The binder covers a largely helical surface near the N-terminus of its target, the DNA repair enzyme uracil-DNA glycosylase. Aromatic and aliphatic side chains lie there among asparagines and lysines. The structures and binding outcomes described here all come from a model, and none is measured.

Target sequence: MLKKYINFHWNLLLKNEYHKPYFIKLLKTLKIEYNRFTCFPKQENIFSCLKYCSFNKLKVVIIGQDPYYKENQADGLCFSIPDGITLPPSLRNIFTEVNSNFHNNLRPTSGSLIHWAEQGVLLLNSILTVRKDNPLSHKNIGWEFFTDQIIRIISDRKKNIVFLLWGKYAQKKISLINFNHNHYVLKTSHPSPFSAHMGFFGSKHFEKTNNFLKKIGKETIFWC

Starting design, a 64-residue minibinder: MDSIEEIIEKFLKLLKKPVEELTEKEIEDMVEYISIIKEAKDNGYKFSGEDYLTILAFIFMMSI

Predicted structure:
């Protein structure tokens, strides 16, 4: 029941998108895609990043590009995977940096980031669905307009939100952030093995986030 | 006992209010209304009018 009301609040905030032509086309396209192909995440999980992260508790936004495209990976939160699934390389690098920030040597037992979301971390992919084995297959079907509006709503209605922008794709979203609201924007390279050594390791984004939250009198995130 | 048409009307009336003006009770009512509306849709009720697309979007976004 709590997730139902969290999700309904997001629905109310987003209601003005529902009559726009791009959104109508998006829903029609998704119906066809999910009927014709294997798509991820499962339909009930498409909006899990919103369902677990209440707008009222929101503290941090992490932006991804599109979901994992293999079976049993995408769970509706960027970078997150279900319990029992092998950690993808980018997520392994994220946990390495978390450990470094808090001087831990913890071996991760799960790749699920639901507990981050429940603490107010919005784990938002710009594209919320993908066709199996076809990365970026749902690019330009309308998702980007919708998820950009989510970012604008947060930026305009909230103050003191931390935005973690990892890599050039996420950093393009800077133009959506209203700098009159004391948002804290942190930029570094993407956590993928290709780029993590270019700045993601040693960025201290998790520590810096918690320091900012302490400074403004908010409860910190338990990242471990 | 409200008809499905009356429930739709109540939902749409509340939907016109700014989010910040809705009370907790009104939000609880809207969640109940959309659940009833979804059940009616699943049982073959045929919506009409321009507000139908908004109701479908709410149902889809709720993943009901």
């Amino acid at each position: 029941m709590l997730k139902k009301y969290i999700n309904f609040h997001w629905n109310l905030l987003l209601k003005n998108e529902y009559h726009k032509p791009y959104f109508i086309k998006l829903l029609k396209t998704l119906k066809i895609e999910y009927n014709r192909f294997t798509c991820f995440p499962k339909q009930e999980n498409i909006f899990s990043c919103l369902k677990y992260c209440s707008f009222n508790k929101l503290k941090v936004v992490i932006i991804g590009q599109d979901p994992y495209y293999k079976e049993n990976q995408a769970d509706g939160l960027c970078f997150s995977i279900p319990d029992g699934i092998t950690l993808p390389p980018s997520l392994r690098n994220i946990f390495t940096e978390v450990n470094s920030n808090f001087h831990n040597n913890l071996r991760p037992t799960s790749g699920s980031l639901i507990h981050w979301a429940e603490q107010g971390v919005l784990l938002l992919n710009s594209i919320l669905t993908v066709r199996k084995d076809n990365p970026l297959s749902h690019k330009n079907i309308g998702w980007e307009f919708f998820t950009d509006q989510i970012i604008r709503i947060i930026s305009d209605r909230k103050k003191n939100i931390v935005f973690l922008l990892w890599g050039k794709y996420a950093q393009k979203k800077i133009s959506l952030i209203n700098f009159n609201h004391n948002h804290y924007v942190l930029k570094t390279s993407h956590p993928s093995p290709f780029s993590a050594h270019m700045g993601f390791f040693g960025s201290k984004h998790f520590e810096k986030t918690n320091n900012f939250l302490k400074k403004i009198g908010k409860e910190t995130i338990f990242w471990c | 006992m409200d008809s499905i048409e009356e429930i739709i009307e109540k939902f749409l009336k509340l939907l016109k209010k700014p989010v910040e003006e809705l009370t907790e009770k009104e939000i609880e009512d809207m969640v109940e209304y959309i659940s009833i509306i979804k059940e009616a849709k699943d049982n073959g009720y045929k919506f009409s009018g321009e507000d139908y697309l908004t109701i479908l979007a709410f149902i889809f976004m709720m993943s009901i």

At the start, the binder's first two helices meet the target around Phe8, Leu12 and Lys15, while its third runs past the target's Asn11, Tyr18, Leu27 and Phe47. Each design is made from, and compared with, the best so far, called the template.

Is predicted binding gained or reduced with L53Y and A57G? Gained. In the binder's third helix, Tyr53 keeps leucine's contact with the target's Ile24. Ala57 rests against the target's Tyr18, whereas Gly57 only grazes that residue, Asn11 and Phe23. Next door, the binder's Phe58 gains a backbone hydrogen bond to the target's Asn11, though two backbone bonds elsewhere disappear. Losing the methyl group may let the helix settle differently, but neither edit can be credited alone. Both enter the template.

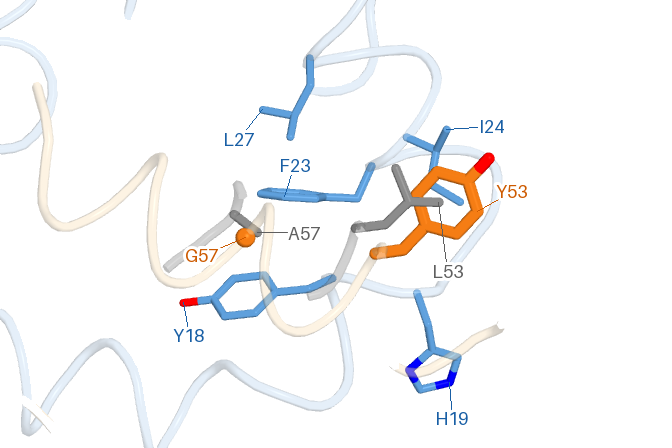
L53Y and A57G near the target's Tyr18, Phe23 and Ile24, with old side chains gray, new ones orange and target residues blue. These views use one predicted model apiece and draw its polar contacts as dashes; the text counts only contacts that most of the models share.

Is the F60L design predicted to bind worse than the template? Yes, far worse. Phe60, also in the binder's third helix, lies against the target's Phe23, Leu27 and Phe47. Leucine keeps the last two but loses Phe23. Although still hydrophobic, it probably lacks the reach and flat face to fill this aromatic patch.

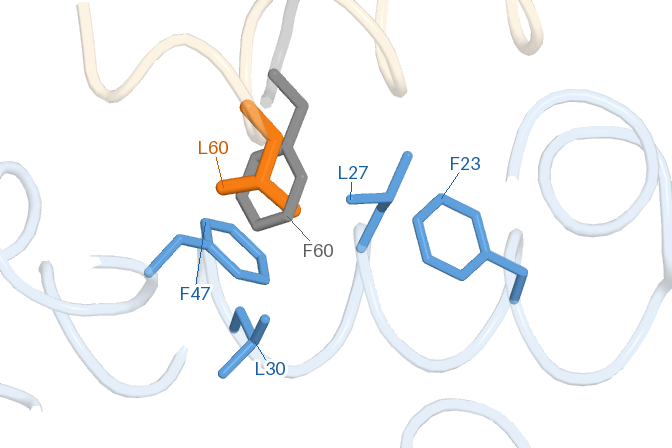
F60L beside the target's Phe23, Leu27 and Phe47.

If we make F58Y, do we lose predicted affinity? Yes, it falls sharply. Tyrosine touches the same target residues as the binder's Phe58 (Phe8, Asn11, Leu12, Lys15 and Tyr18), but the backbone hydrogen bond to Asn11 goes. The added hydroxyl may be hard to accommodate in such close surroundings.

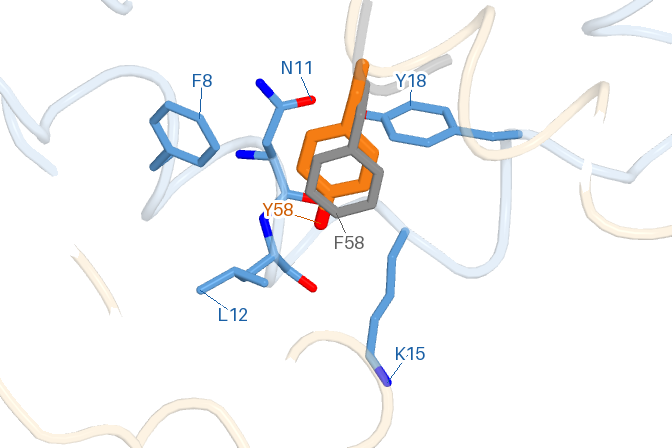
F58Y among the target's Phe8, Asn11, Leu12, Lys15 and Tyr18.

Is modelled binding gained or reduced with L15N? Neither; it is about the same. Leu15, in the binder's first helix, leans on the target's Lys15 and makes a backbone hydrogen bond to it. Asparagine keeps only the bond, suggesting that the hydrophobic contact adds little. The template keeps leucine.

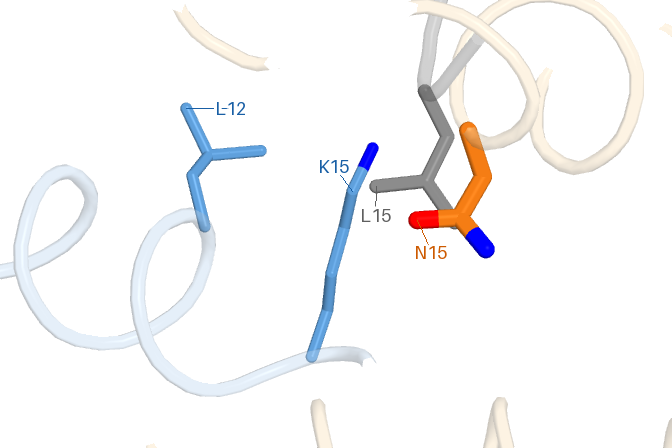
L15N next to the target's Leu12 and Lys15.

Is the design with M30Y and Y53L expected to bind worse than the template? Yes, much worse. Met30, in the binder's second helix, covers the target's Phe8 and Leu12. Tyrosine leaves Phe8, hydrogen-bonds to the target's Asn11 and touches Leu12 and Lys15. The restored Leu53 meets the target's Lys28 instead of Ile24. The binder shifts, and its Phe58 loses both the Phe8 contact and the bond to Asn11. A rigid ring may fit poorly where flexible methionine sits, but either edit could be responsible.

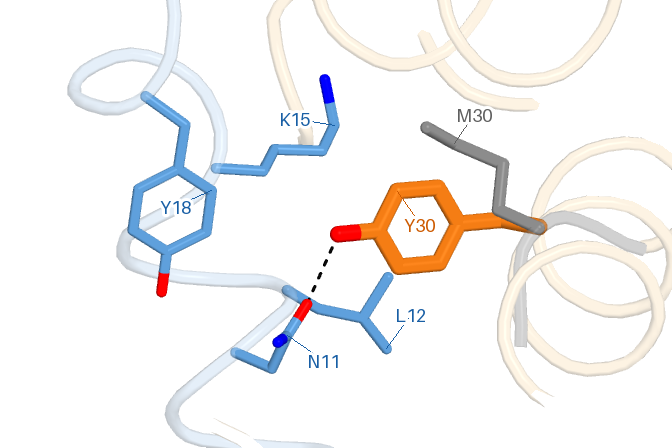
M30Y near the target's Asn11, Leu12 and Lys15, with the old binder laid onto the new pose.

If we make M61L, does computed affinity drop? No, it holds. The binder's Met61, late in the third helix, touches the target's Asn11, Tyr18, Phe47 and Phe146. Leucine exchanges Tyr18 for the target's Trp10 and keeps the rest, so another nonpolar side chain of similar size seems to serve. With no gain, methionine stays.

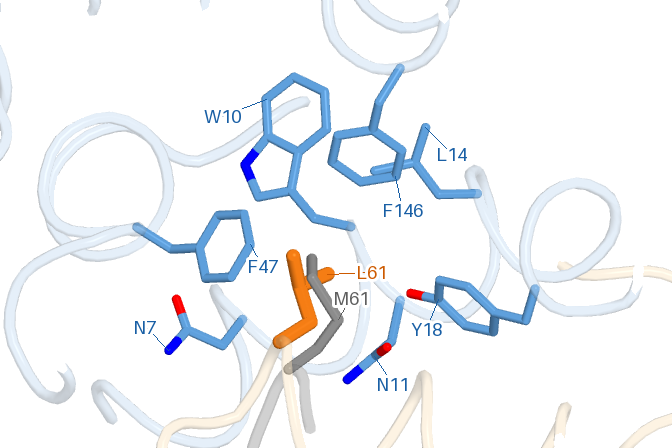
M61L among the target's Trp10, Asn11, Tyr18, Phe47 and Phe146.

Is predicted binding gained or reduced with G57F and M62F? Greatly reduced. Where glycine makes only glancing contact, the binder's Phe57 presses against the target's Tyr18, Phe23, Leu27 and Phe47. Phe62 touches the target's Phe8, as methionine does. Meanwhile, the binder's Phe58, Phe60 and Met61 lose the target's Lys15, Leu27 and Tyr18, respectively. The ring at 57 may be crowding out its neighbours, though the two edits are not separated.

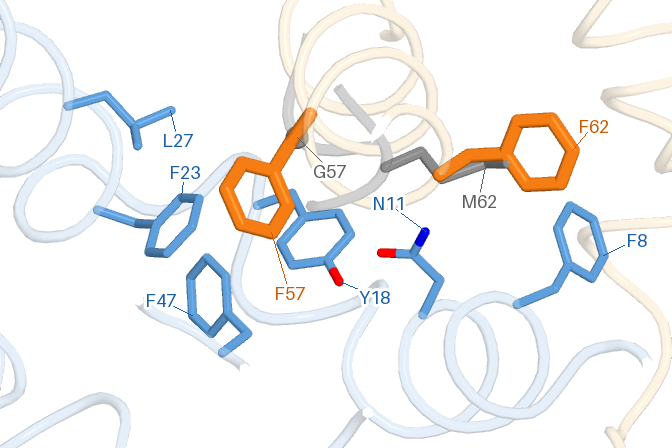
G57F and M62F with the target's Phe8, Tyr18, Phe23, Leu27 and Phe47.

Is the design with F60L and M61R worse at binding in the model? Yes, by a wide margin. The binder adopts a different pose, in which its Leu60 has no lasting target contact and its Arg61 meets the target's Lys15. Both leave the patch around the target's Phe47. A charge is plausibly unwelcome there, but F60L is already costly alone, so arginine's share is unknown.

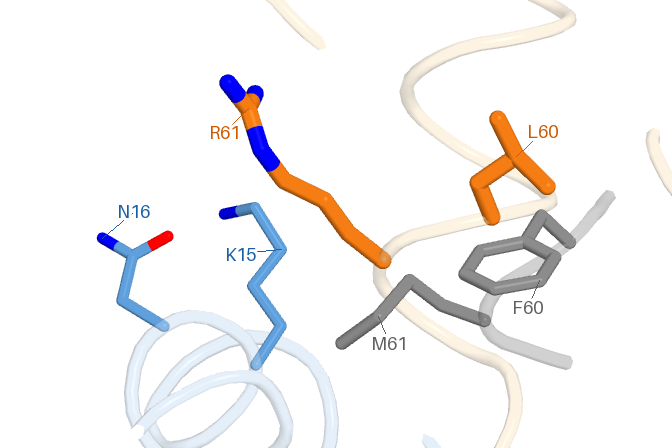
F60L and M61R near the target's Lys15 and Asn16, with the old binder laid onto the new pose.

If we make E24D, do we lose predicted affinity? No, it is kept. Glutamate and aspartate at this position in the binder's second helix both just brush the target's Met1. Shortening a peripheral side chain while keeping its charge apparently matters little, and the edit is not carried forward.

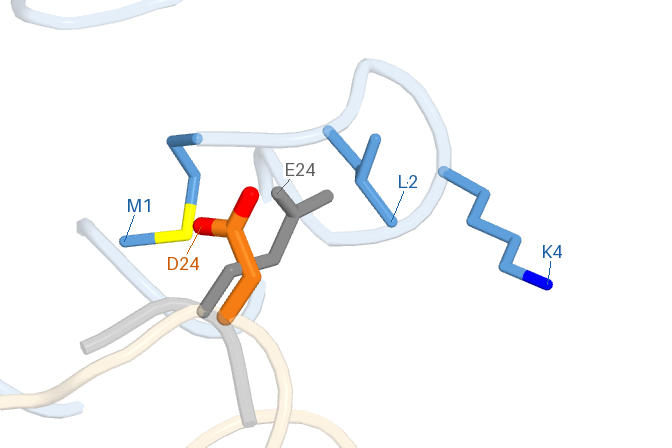
E24D near the target's Met1, Leu2 and Lys4.

Is computed binding gained or reduced with L15A and I27E? Neither; it hardly moves. The binder's Ala15, like asparagine before it, keeps the backbone bond to the target's Lys15 without leucine's side-chain contact. In the second helix, Ile27 touches the target's Met1, Tyr5 and Phe8, while glutamate touches Leu12 instead. Both positions seem tolerant, and the template stands.

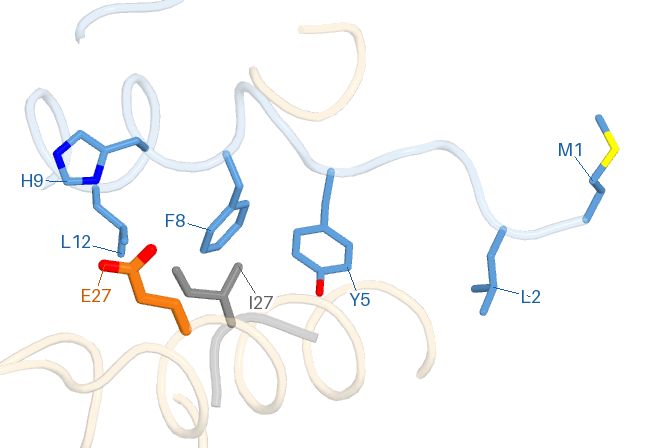
I27E near the target's Met1, Tyr5, Phe8 and Leu12.

Is the F58I design predicted to bind worse than the template? No, they are comparable. Isoleucine gives up phenylalanine's contacts with the target's Phe8, Leu12 and Lys15, but holds Asn11 and Tyr18. Unlike tyrosine, it also preserves the backbone bond to Asn11. A ring appears unnecessary here, although the template keeps Phe58.

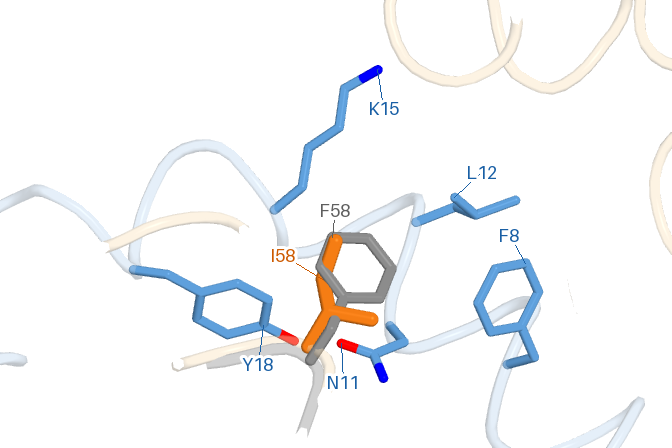
F58I among the target's Phe8, Asn11, Leu12, Lys15 and Tyr18.

If we make F60L and M62I, do we lose modelled affinity? Yes, a great deal. The binder's Leu60 again misses the target's Phe23. Its Ile62 gives up methionine's contact with the target's Phe8 and only skims Asn7 and Asn11. F60L could account for the loss, and M62I does not rescue it.

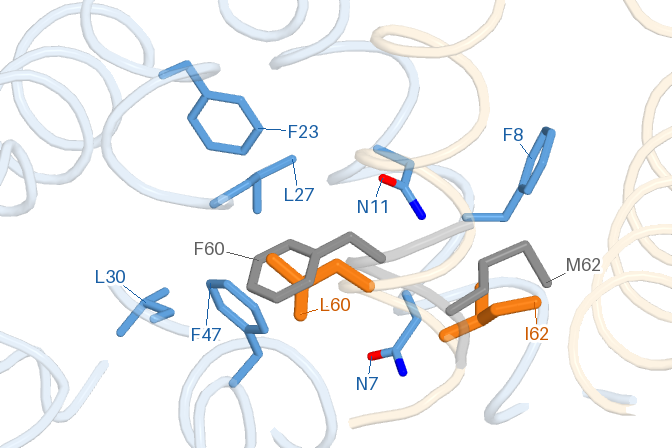
F60L and M62I with the target's Phe8, Asn11, Phe23, Leu27 and Phe47.

Is predicted binding gained or reduced with F60Q? Strongly reduced. Glutamine keeps the target's Leu27 but loses both aromatic partners, Phe23 and Phe47. A polar amide is a poor match for this oily surface, and together with the leucine result, this points to a need for the ring.

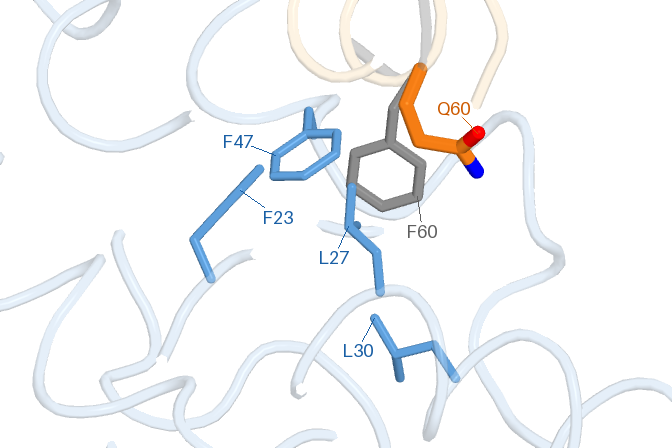
F60Q beside the target's Phe23, Leu27 and Phe47.

Is the design with G57L and I64Y expected to bind worse than the template? Yes, far worse. The binder's Leu57 makes firmer contact than glycine with the target's Tyr18. At the binder's C-terminus, Ile64 touches the target's Gln43, Glu44 and Ile46; tyrosine touches Glu44 and Phe47 and makes a backbone bond to Lys51. However, the binder's Phe60 loses the target's Phe47, and its Met61 loses Phe146. Bulk at 57 again coincides with displaced neighbours, though tyrosine may contribute.

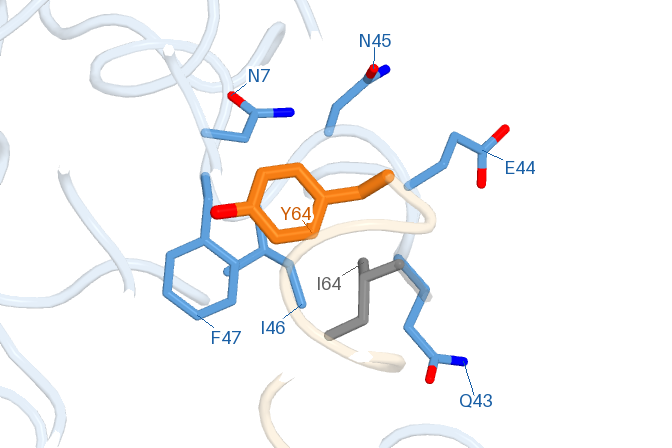
I64Y near the target's Gln43, Glu44, Ile46 and Phe47.

If we make F58M, do we lose predicted affinity? No, we gain it. Methionine keeps phenylalanine's contacts with the target's Phe8, Asn11, Leu12 and Tyr18, along with the bond to Asn11, and drops only Lys15. Backbone hydrogen bonds also form from the binder's Met61 to the target's Asn7 and from its Ile64 to the target's Lys51, while a few other contacts lapse. A flexible nonpolar chain may fit more easily than either ring while reaching further than isoleucine. F58M joins the template.

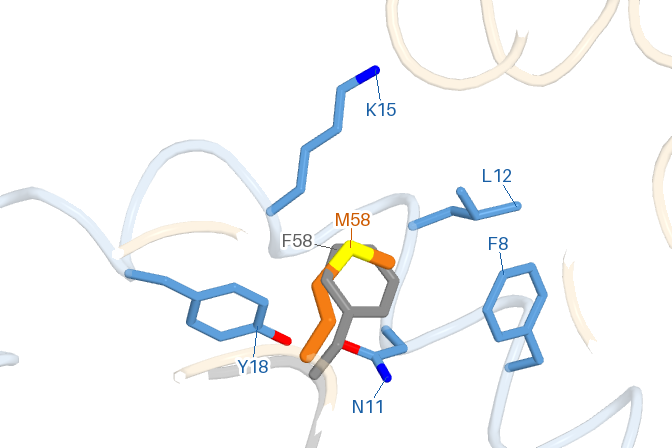
F58M among the target's Phe8, Asn11, Leu12, Lys15 and Tyr18.

Is modelled binding gained or reduced with I64N? Gained. In the updated template, the binder's Ile64 touches the target's Gln43, Ile46 and Phe47 and makes the backbone bond to Lys51. Asparagine retains all of this and adds backbone-to-backbone hydrogen bonds with the target's Ile46 and Phe47. A compact, polar residue may let the chain end nestle closer. The edit is kept.

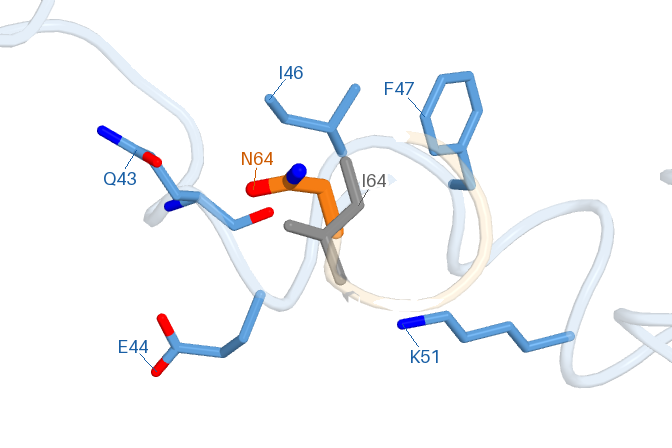
I64N with the target's Gln43, Ile46, Phe47 and Lys51.

This design is the best overall. It carries L53Y, A57G, F58M and I64N, has a confidently modelled interface, and is predicted to bind far better than the start.

Final design: MDSIEEIIEKFLKLLKKPVEELTEKEIEDMVEYISIIKEAKDNGYKFSGEDYYTILGMIFMMSN

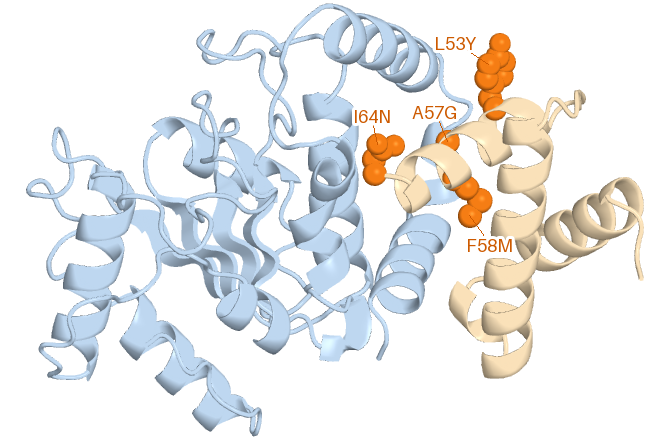
The final complex, with the target pale blue, the binder pale orange and side chains that differ from the start as orange spheres.

For this target, the predictions favor a binder whose third helix carries a closely fitted nonpolar face. They favor phenylalanine at binder position 60, against the target's Leu27 and Phe47, over leucine or glutamine. At 58, methionine does best between the target's Phe8 and Tyr18, with its backbone bond to Asn11 intact; phenylalanine and isoleucine serve, but tyrosine is to be avoided. Position 61 accepts methionine or leucine, and asparagine at 64 secures the chain end through backbone hydrogen bonds.

On weaker evidence from paired edits, the predictions favor glycine at binder position 57, tyrosine at 53 and methionine at 30, over the target's Phe8 and Leu12. Binder positions 15, 24 and 27 tolerate the changes tried. Above all, the predictions discourage trading away the ring at 60 or adding bulk that displaces existing contacts.